User: The target is the N-terminal domain of a bacterial resolvase: MFRAGLYARVSTDDQQTMPLQIRALREYTVRRGWMIALQVKEIGSGASERQLREKLLEAARRREIDVVLVWRLDRWGRSVADLLATLQELEHLGVGFVSLTEALDL

The starting nanobody, numbered sequentially along its chain, is: EVQLVESGGGLVQPGGSLRLSCTASGMISNIIRMGWYRQAPGNQRELAATISRGGRTNYADSVKGRFTISRDKNTVYLQMNSLKPEDTAVYYCHLEREENPVIDRFYWGQGTQVTVSS

A model of the two together, with the target as the first chain:
């Protein structure tokens, strides 16, 4: 049973696009045969912190998910350093990372 | 921890009936949807039926008119009539709940085998 944690983030000004982001993520899990375990929605303005992303990292540390799925890399991280640090942690835990719009599958 | 316990699967002849049940153990609030997905060998997992917290049902086209989903508190049932060999699959109970406005949790049963064969 391959389990996915979904992370969706939109800006405060763009909240009505959240359902579209969620739909795309969920459709991807169906195509890959993944079971959704956790879905986290975060609304932030600009470069504000991604505090709720921590819920997915906690799930990964507890071995509750096998992959993290995001719409775009900039939904997950706000800087290259931040992205690399969190992706390195996921790799160390054996948890995959997929970004739909960059066609990234790590 | 929430656990989904399925029952009611088995072997049945074409045209027969089975009733699946699934009970969510534990204290569960804010259930958005419960339902059943199925996966036949070599195929993608597909929706069979869901029932939302307002009682609205949704069925896959392949089972409409033959399957009926219902819910009583934390238990969901799938009545499967006029079963066909194409209905042979592992049926997974599924529960979606809102933990809070920003976090949804999803739970899956271990699956129960339904085999339709003469």
């Amino acid at each position: 049973m391959f389990r996915a944690g979904l992370y969706a983030r939109v800006s405060t000004d763009d909240q009505q696009t959240m359902p579209l982001q969620i739909r795309a993520l969920r459709e991807y899990t169906v195509r890959r045969g993944w079971m959704i375990a956790l879905q986290v929605k975060e609304i932030g303005s600009g470069a504000s912190e991604r505090q709720l992303r921590e819920k997915l990292l906690e799930a990964a540390r507890r071995r509750e998910i096998d992959v993290v799925l995001v719409w775009r890399l900039d939904r997950w991280g706000r800087s290259v350093a931040d992205l690399l640090a969190t992706l390195q942690e996921l790799e160390h835990l054996g948890v995959g990372f997929v970004s739909l719009t960059e066609a990234l599958d790590l | 921890e929430v656990q989904l316990v399925e029952s009611g699967g088995g072997l049945v002849q074409p045209g027969g009936s089975l009733r699946l049940s699934c009970t969510a153990s534990g204290m569960i609030s804010n259930i958005i949807r419960m339902g059943w997905y199925r996966q036949a060998p070599g195929n993608q997992r597909e929706l069979a039926a869901t029932i939302s917290r307002g009682g609205r049902t949704n069925y896959a086209d392949s089972v409409k008119g033959r399957f009926t989903i219902s819910r009583d508190k934390n238990t969901v049932y799938l009545q499967m009539n006029s079963l066909k060999p194409e209905d042979t699959a592992v049926y997974y109970c599924h529960l979606e709940r809102e933990e809070n406005p920003v976090i949804d949790r999803f739970y899956w049963g271990q699956g129960t085998q339904v085999t339709v064969s003469s």

Expert: All structures and binding outcomes here are predictions, with no measurements behind them.

User: The first round makes P101K and R105F in the nanobody's CDR3. Pro101 grazes the target's Lys41, while Arg105 rests on target Leu38, near the like-charged Arg62. Is this an improvement or a regression?

Expert: Neither; predicted binding is on par, so the start remains the working design. Lys101 still grazes target Lys41, and Phe105 keeps the Leu38 contact, suggesting that a ring can stand in for arginine.

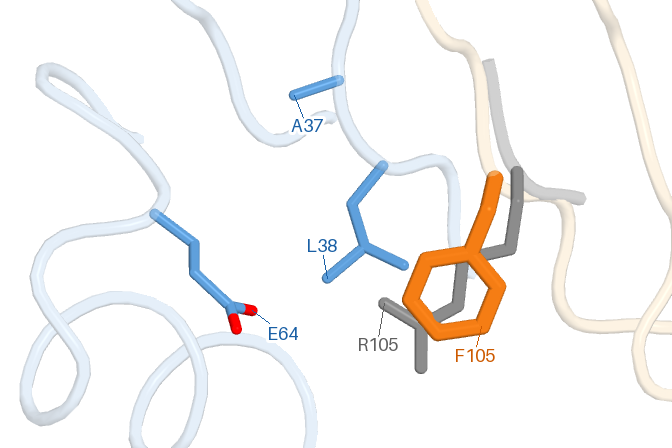
R105F, with the old side chain gray, the new one orange, and target Ala37, Leu38 and Glu64 blue. Throughout, dashed lines are the polar contacts of just the one model drawn; the text counts only contacts that most of the models share.

User: Would V102I with R105S change binding? Val102 pairs its backbone with target Lys41 and touches Leu52; Arg105 lies against target Leu38.

Expert: Yes, predicted binding is far weaker. No reliable pose emerges, so contacts cannot show which replacement is responsible.

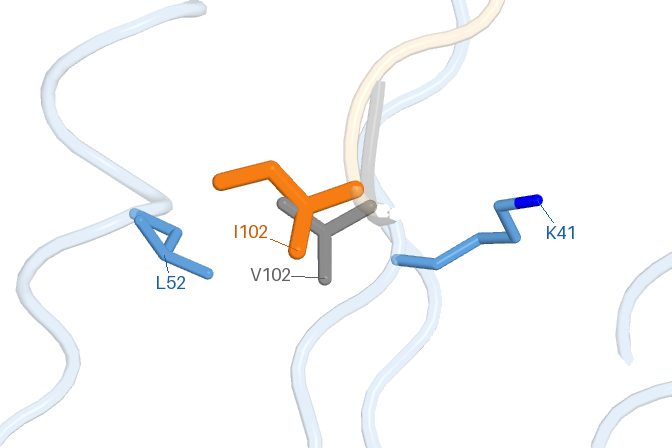
V102I beside target Lys41 and Leu52.

User: Does F106E make the binder stick better? Phe106 touches target Arg26, Ile36, Ala37, Leu38 and Gln39, with a backbone hydrogen bond to Ala37.

Expert: Yes, modelled binding improves, and F106E enters the working design. Glu106 keeps the backbone bond and Ile36 contact, and takes over a salt bridge to target Arg26 from the binder's Glu96. The binder's Arg33 also no longer sits near that arginine. Better charge matching probably outweighs the lost packing.

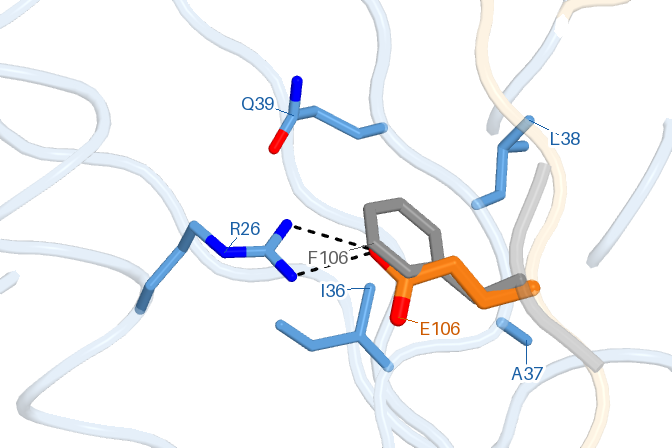
F106E among target Arg26, Ile36, Ala37, Leu38 and Gln39.

User: Would E106D, shortening that new partner of target Arg26, be a step backward?

Expert: Yes, predicted binding worsens. Asp106 makes the same contacts, but the binder's Arg45 loses its hydrogen bond to the backbone of target Trp34, amid other rearrangements. The shorter reach may force a less comfortable fit.

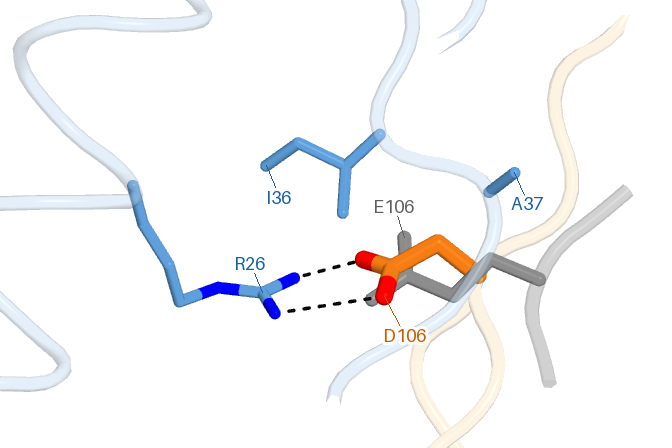
E106D with target Arg26, Ile36 and Ala37.

User: Is E99Q with V102R an improvement or a regression? Glu99 brushes target Lys55, and Val102 lies against target Lys41 and Leu52.

Expert: A large predicted regression. The binder shifts: Gln99 hydrogen-bonds to the target backbone at Asp66 and Gly94, while Arg102 ends up near target Arg63, its pairing with Lys41 gone. A positive charge may suit this basic neighborhood poorly, though neither replacement is tested alone.

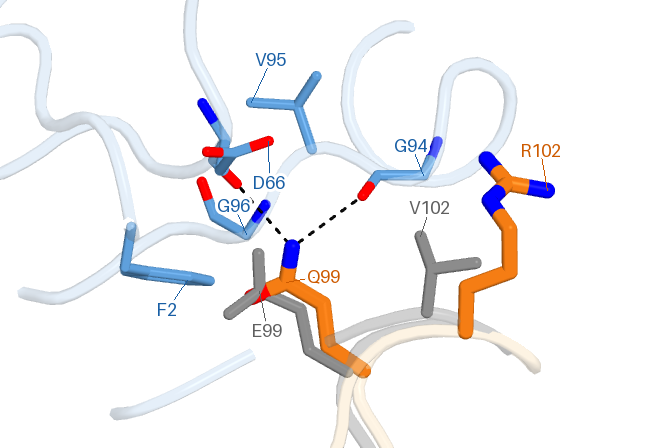
V102R and E99Q, with the old binder overlaid on the new pose, near target Asp66, Gly94 and Gly96.

User: Would D104Y leave binding any different? Asp104 shares a backbone hydrogen bond with target Gln39.

Expert: No, essentially no different in the predictions, so Asp104 stays. Tyr104 keeps that bond and adds packing against target Arg26, Ile36 and Gln39. However, the pose moves and the binder's Arg45 lets go of target Trp34 and Met35, so gains and losses may cancel.

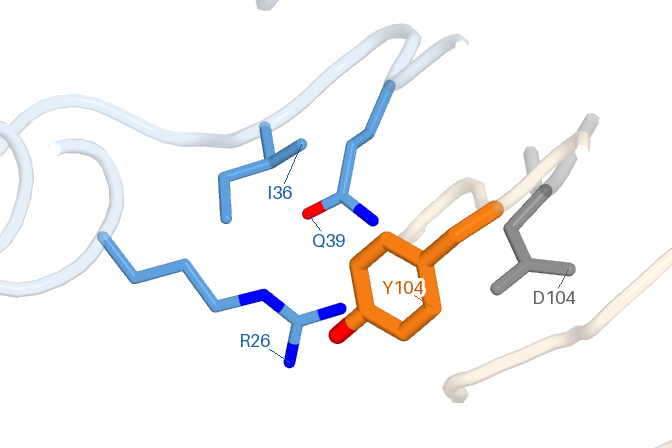
D104Y beside target Arg26, Ile36 and Gln39.

User: Do E99D and I103L make it stick better? Glu99 skims target Lys55, and Ile103 nestles against target Val40 and Lys55.

Expert: No, computed binding becomes much worse. Asp99 has no stable partner, and Leu103 touches target Leu38 and Val40, while the binder's Arg105 loses its Leu38 contact. Leucine's different branching may disturb the loop, but E99D could also contribute.

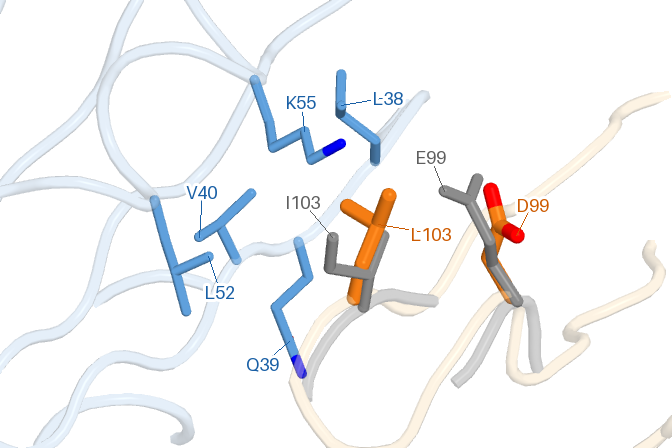
I103L and E99D with target Leu38, Val40 and Lys55.

User: Would I103Q alone, at that same contact with target Val40 and Lys55, be a step backward?

Expert: Yes, predicted binding worsens sharply. Gln103 reaches both residues and target Leu38 too, while the binder's Val102 stops packing against target Lys41. A polar amide probably makes a poor substitute for isoleucine on this largely greasy patch, even though it touches more.

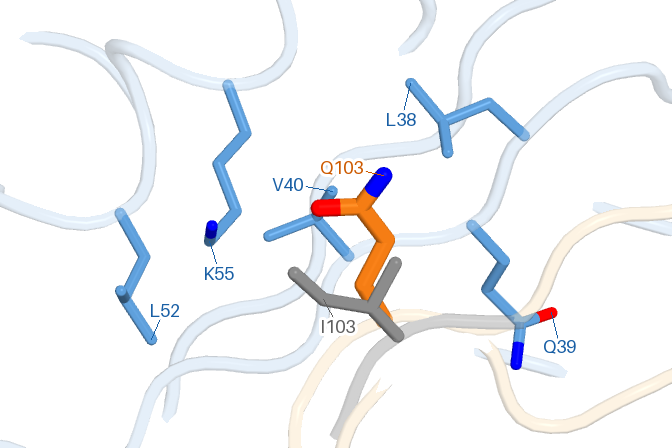
I103Q with target Leu38, Val40 and Lys55.

User: Is D104E an improvement or a regression? Asp104 holds target Gln39 through the backbone only.

Expert: Neither; it is predicted to perform on par and is not kept. Glu104 makes the same bond, which plausibly depends little on the side chain.

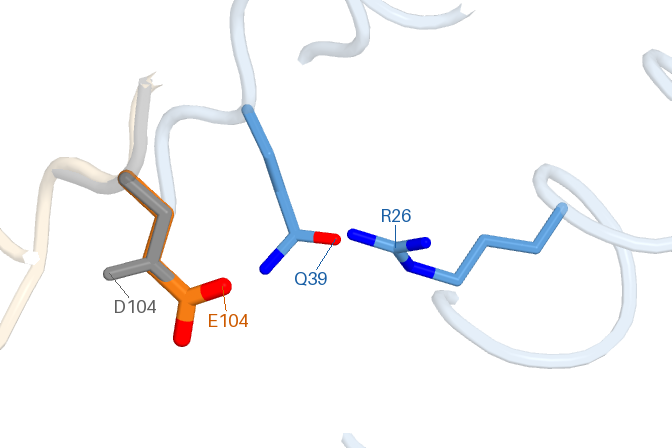
D104E near target Arg26 and Gln39.

User: Would P101Y alter binding, given that Pro101 only grazes target Lys41?

Expert: Yes, it is expected to bind more weakly. Tyr101 makes the same marginal contact, so the contacts do not explain this. Proline might help shape the loop.

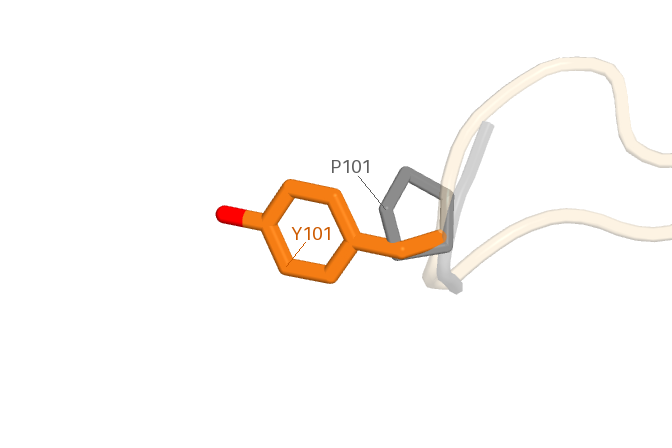
P101Y, with no target residue close enough to draw.

User: Do P101T and I103R make it stick better? Pro101 brushes target Lys41, and Ile103 sits against target Val40 and Lys55.

Expert: No, predicted binding is far worse, and no trustworthy pose is found. Putting a positive charge beside target Val40 and Lys55 could be costly, but the two replacements cannot be separated.

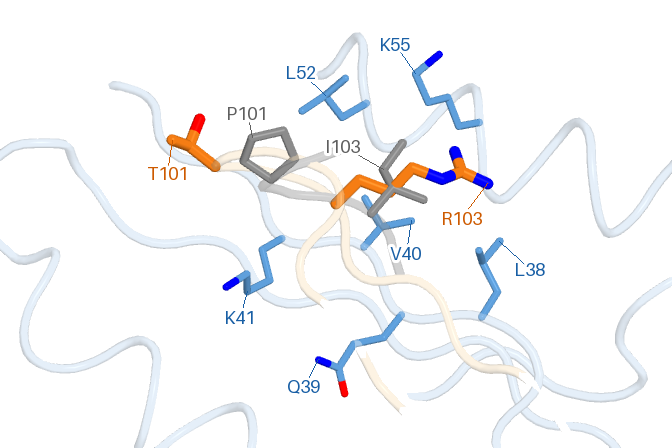
I103R and P101T with target Val40, Lys41 and Lys55.

User: Would P101I with R105G be a step backward? Pro101 skims target Lys41; in the working design, Arg105 touches target Leu38 and forms a salt bridge with Glu64.

Expert: Yes, modelled binding falls steeply, and the binder's placement is uncertain. Losing proline and adding glycine may loosen the loop, besides removing a side chain that covers target Leu38.

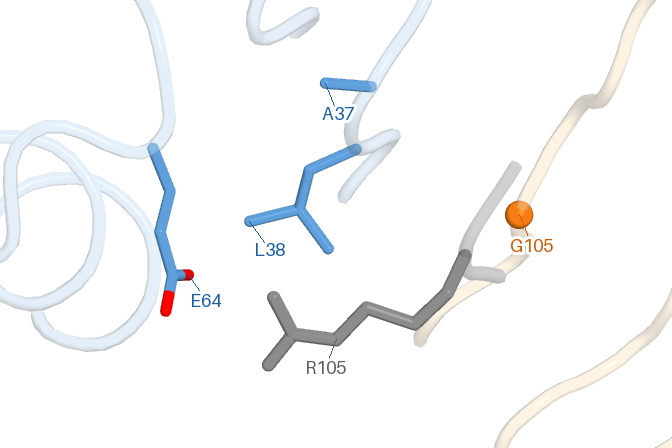
R105G beside target Ala37, Leu38 and Glu64.

User: Is R105I alone, at that contact with target Leu38 and Glu64, an improvement or a regression?

Expert: A large regression in the predictions. Ile105 still touches target Leu38 but loses the salt bridge, and its short, branched shape may offer little in return.

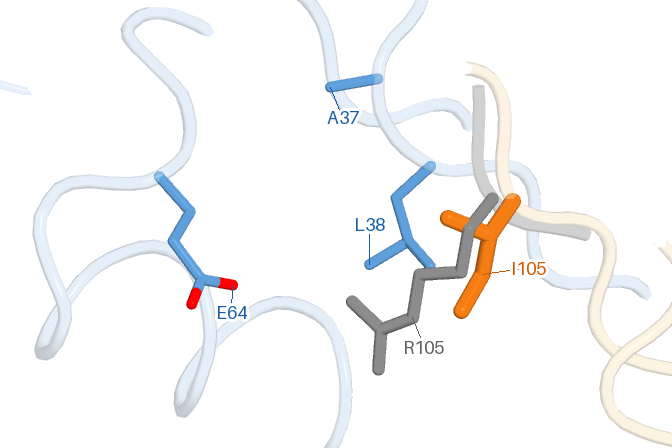
R105I beside target Ala37, Leu38 and Glu64.

User: Would R105Y, replacing the same partner of target Leu38 and Glu64, change binding?

Expert: Yes, predicted binding is stronger, and R105Y joins F106E in the working design. Tyr105 lies against target Leu38 without the salt bridge, so that bridge is dispensable. A broad ring probably covers the leucine better than isoleucine does.

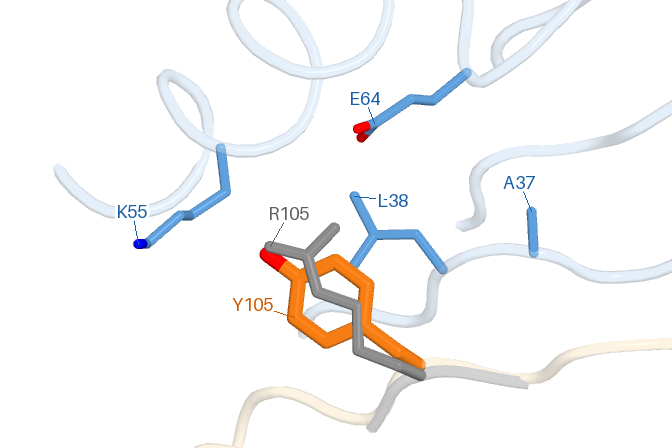
R105Y with target Ala37, Leu38, Lys55 and Glu64.

User: Do E98R and V102Y make it stick better? Glu98 has no lasting target contact, while Val102 leans on target Lys41 and pairs with its backbone.

Expert: Yes, computed binding improves, and both are carried forward. Tyr102 keeps those contacts and also reaches target Leu52, while Arg98 finds no steady partner. The added packing is a plausible cause, but this round cannot separate it from the charge reversal.

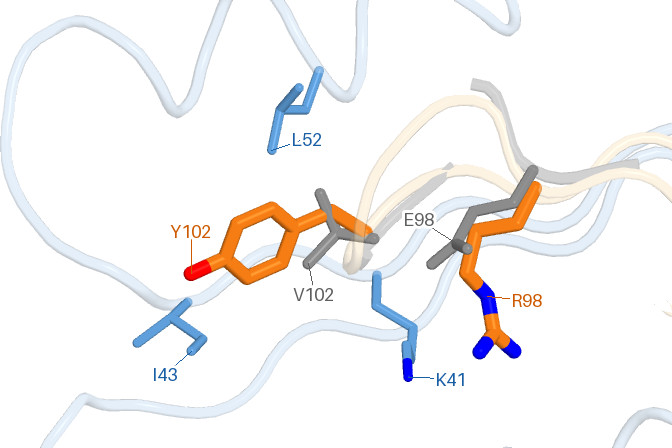
V102Y and E98R with target Lys41, Ile43 and Leu52.

User: Would N30G in CDR1 with R53S in CDR2 be a step backward? Neither Asn30 nor Arg53 consistently touches the target.

Expert: No, the prediction is more like standing still, and the working design is unchanged. Gly30 and Ser53 also lack stable contacts, which probably explains it.

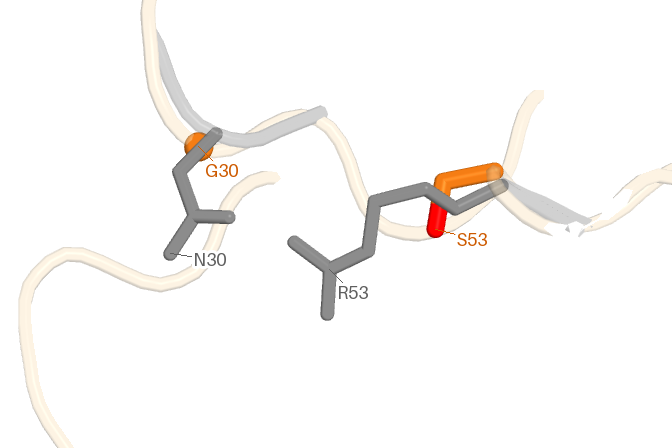
N30G and R53S, with no target residue close enough to draw.

User: Which design comes out best overall?

Expert: The one carrying E98R, V102Y, R105Y and F106E. It is predicted to bind far better than the start, with a confidently modelled interface: EVQLVESGGGLVQPGGSLRLSCTASGMISNIIRMGWYRQAPGNQRELAATISRGGRTNYADSVKGRFTISRDKNTVYLQMNSLKPEDTAVYYCHLERRENPYIDYEYWGQGTQVTVSS

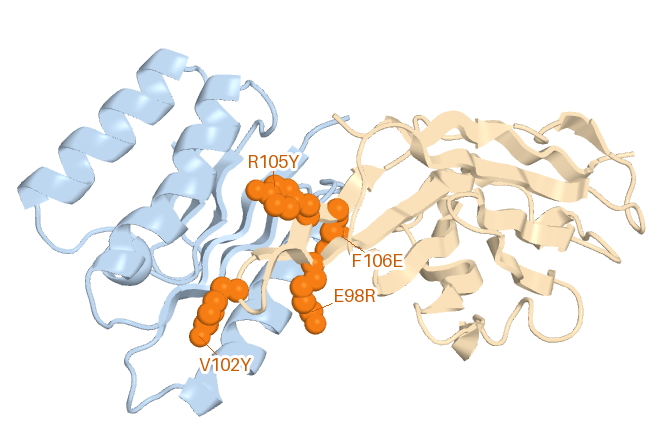
The final complex, with the target pale blue, the binder pale orange and the side chains that differ from the start as orange spheres.

User: What does this target want from a binder?

Expert: The predictions favor a CDR3 that runs along the target's strand, with binder positions 102, 104 and 106 bonding backbone to backbone with target Lys41, Gln39 and Ala37. The nanobody's framework adds Arg45, Tyr92 and Trp108 around target Met35.

Among side chains, they favor glutamate at 106 for target Arg26, tyrosine at 105 over target Leu38, and hydrophobic isoleucine at 103 against target Lys55. Tyrosine at 102 suits target Lys41 and Leu52, at least alongside the binder's Arg98. Position 104 tolerates aspartate, glutamate or tyrosine, and no variant replacing Pro101 comes out ahead.

They disfavor aspartate at 106, isoleucine at 105, glutamine at 103 and tyrosine at 101. Very small residues at 105, arginine at 102 or 103, and even the conservative Ile102 and Leu103 also look risky, though that evidence comes only from paired replacements.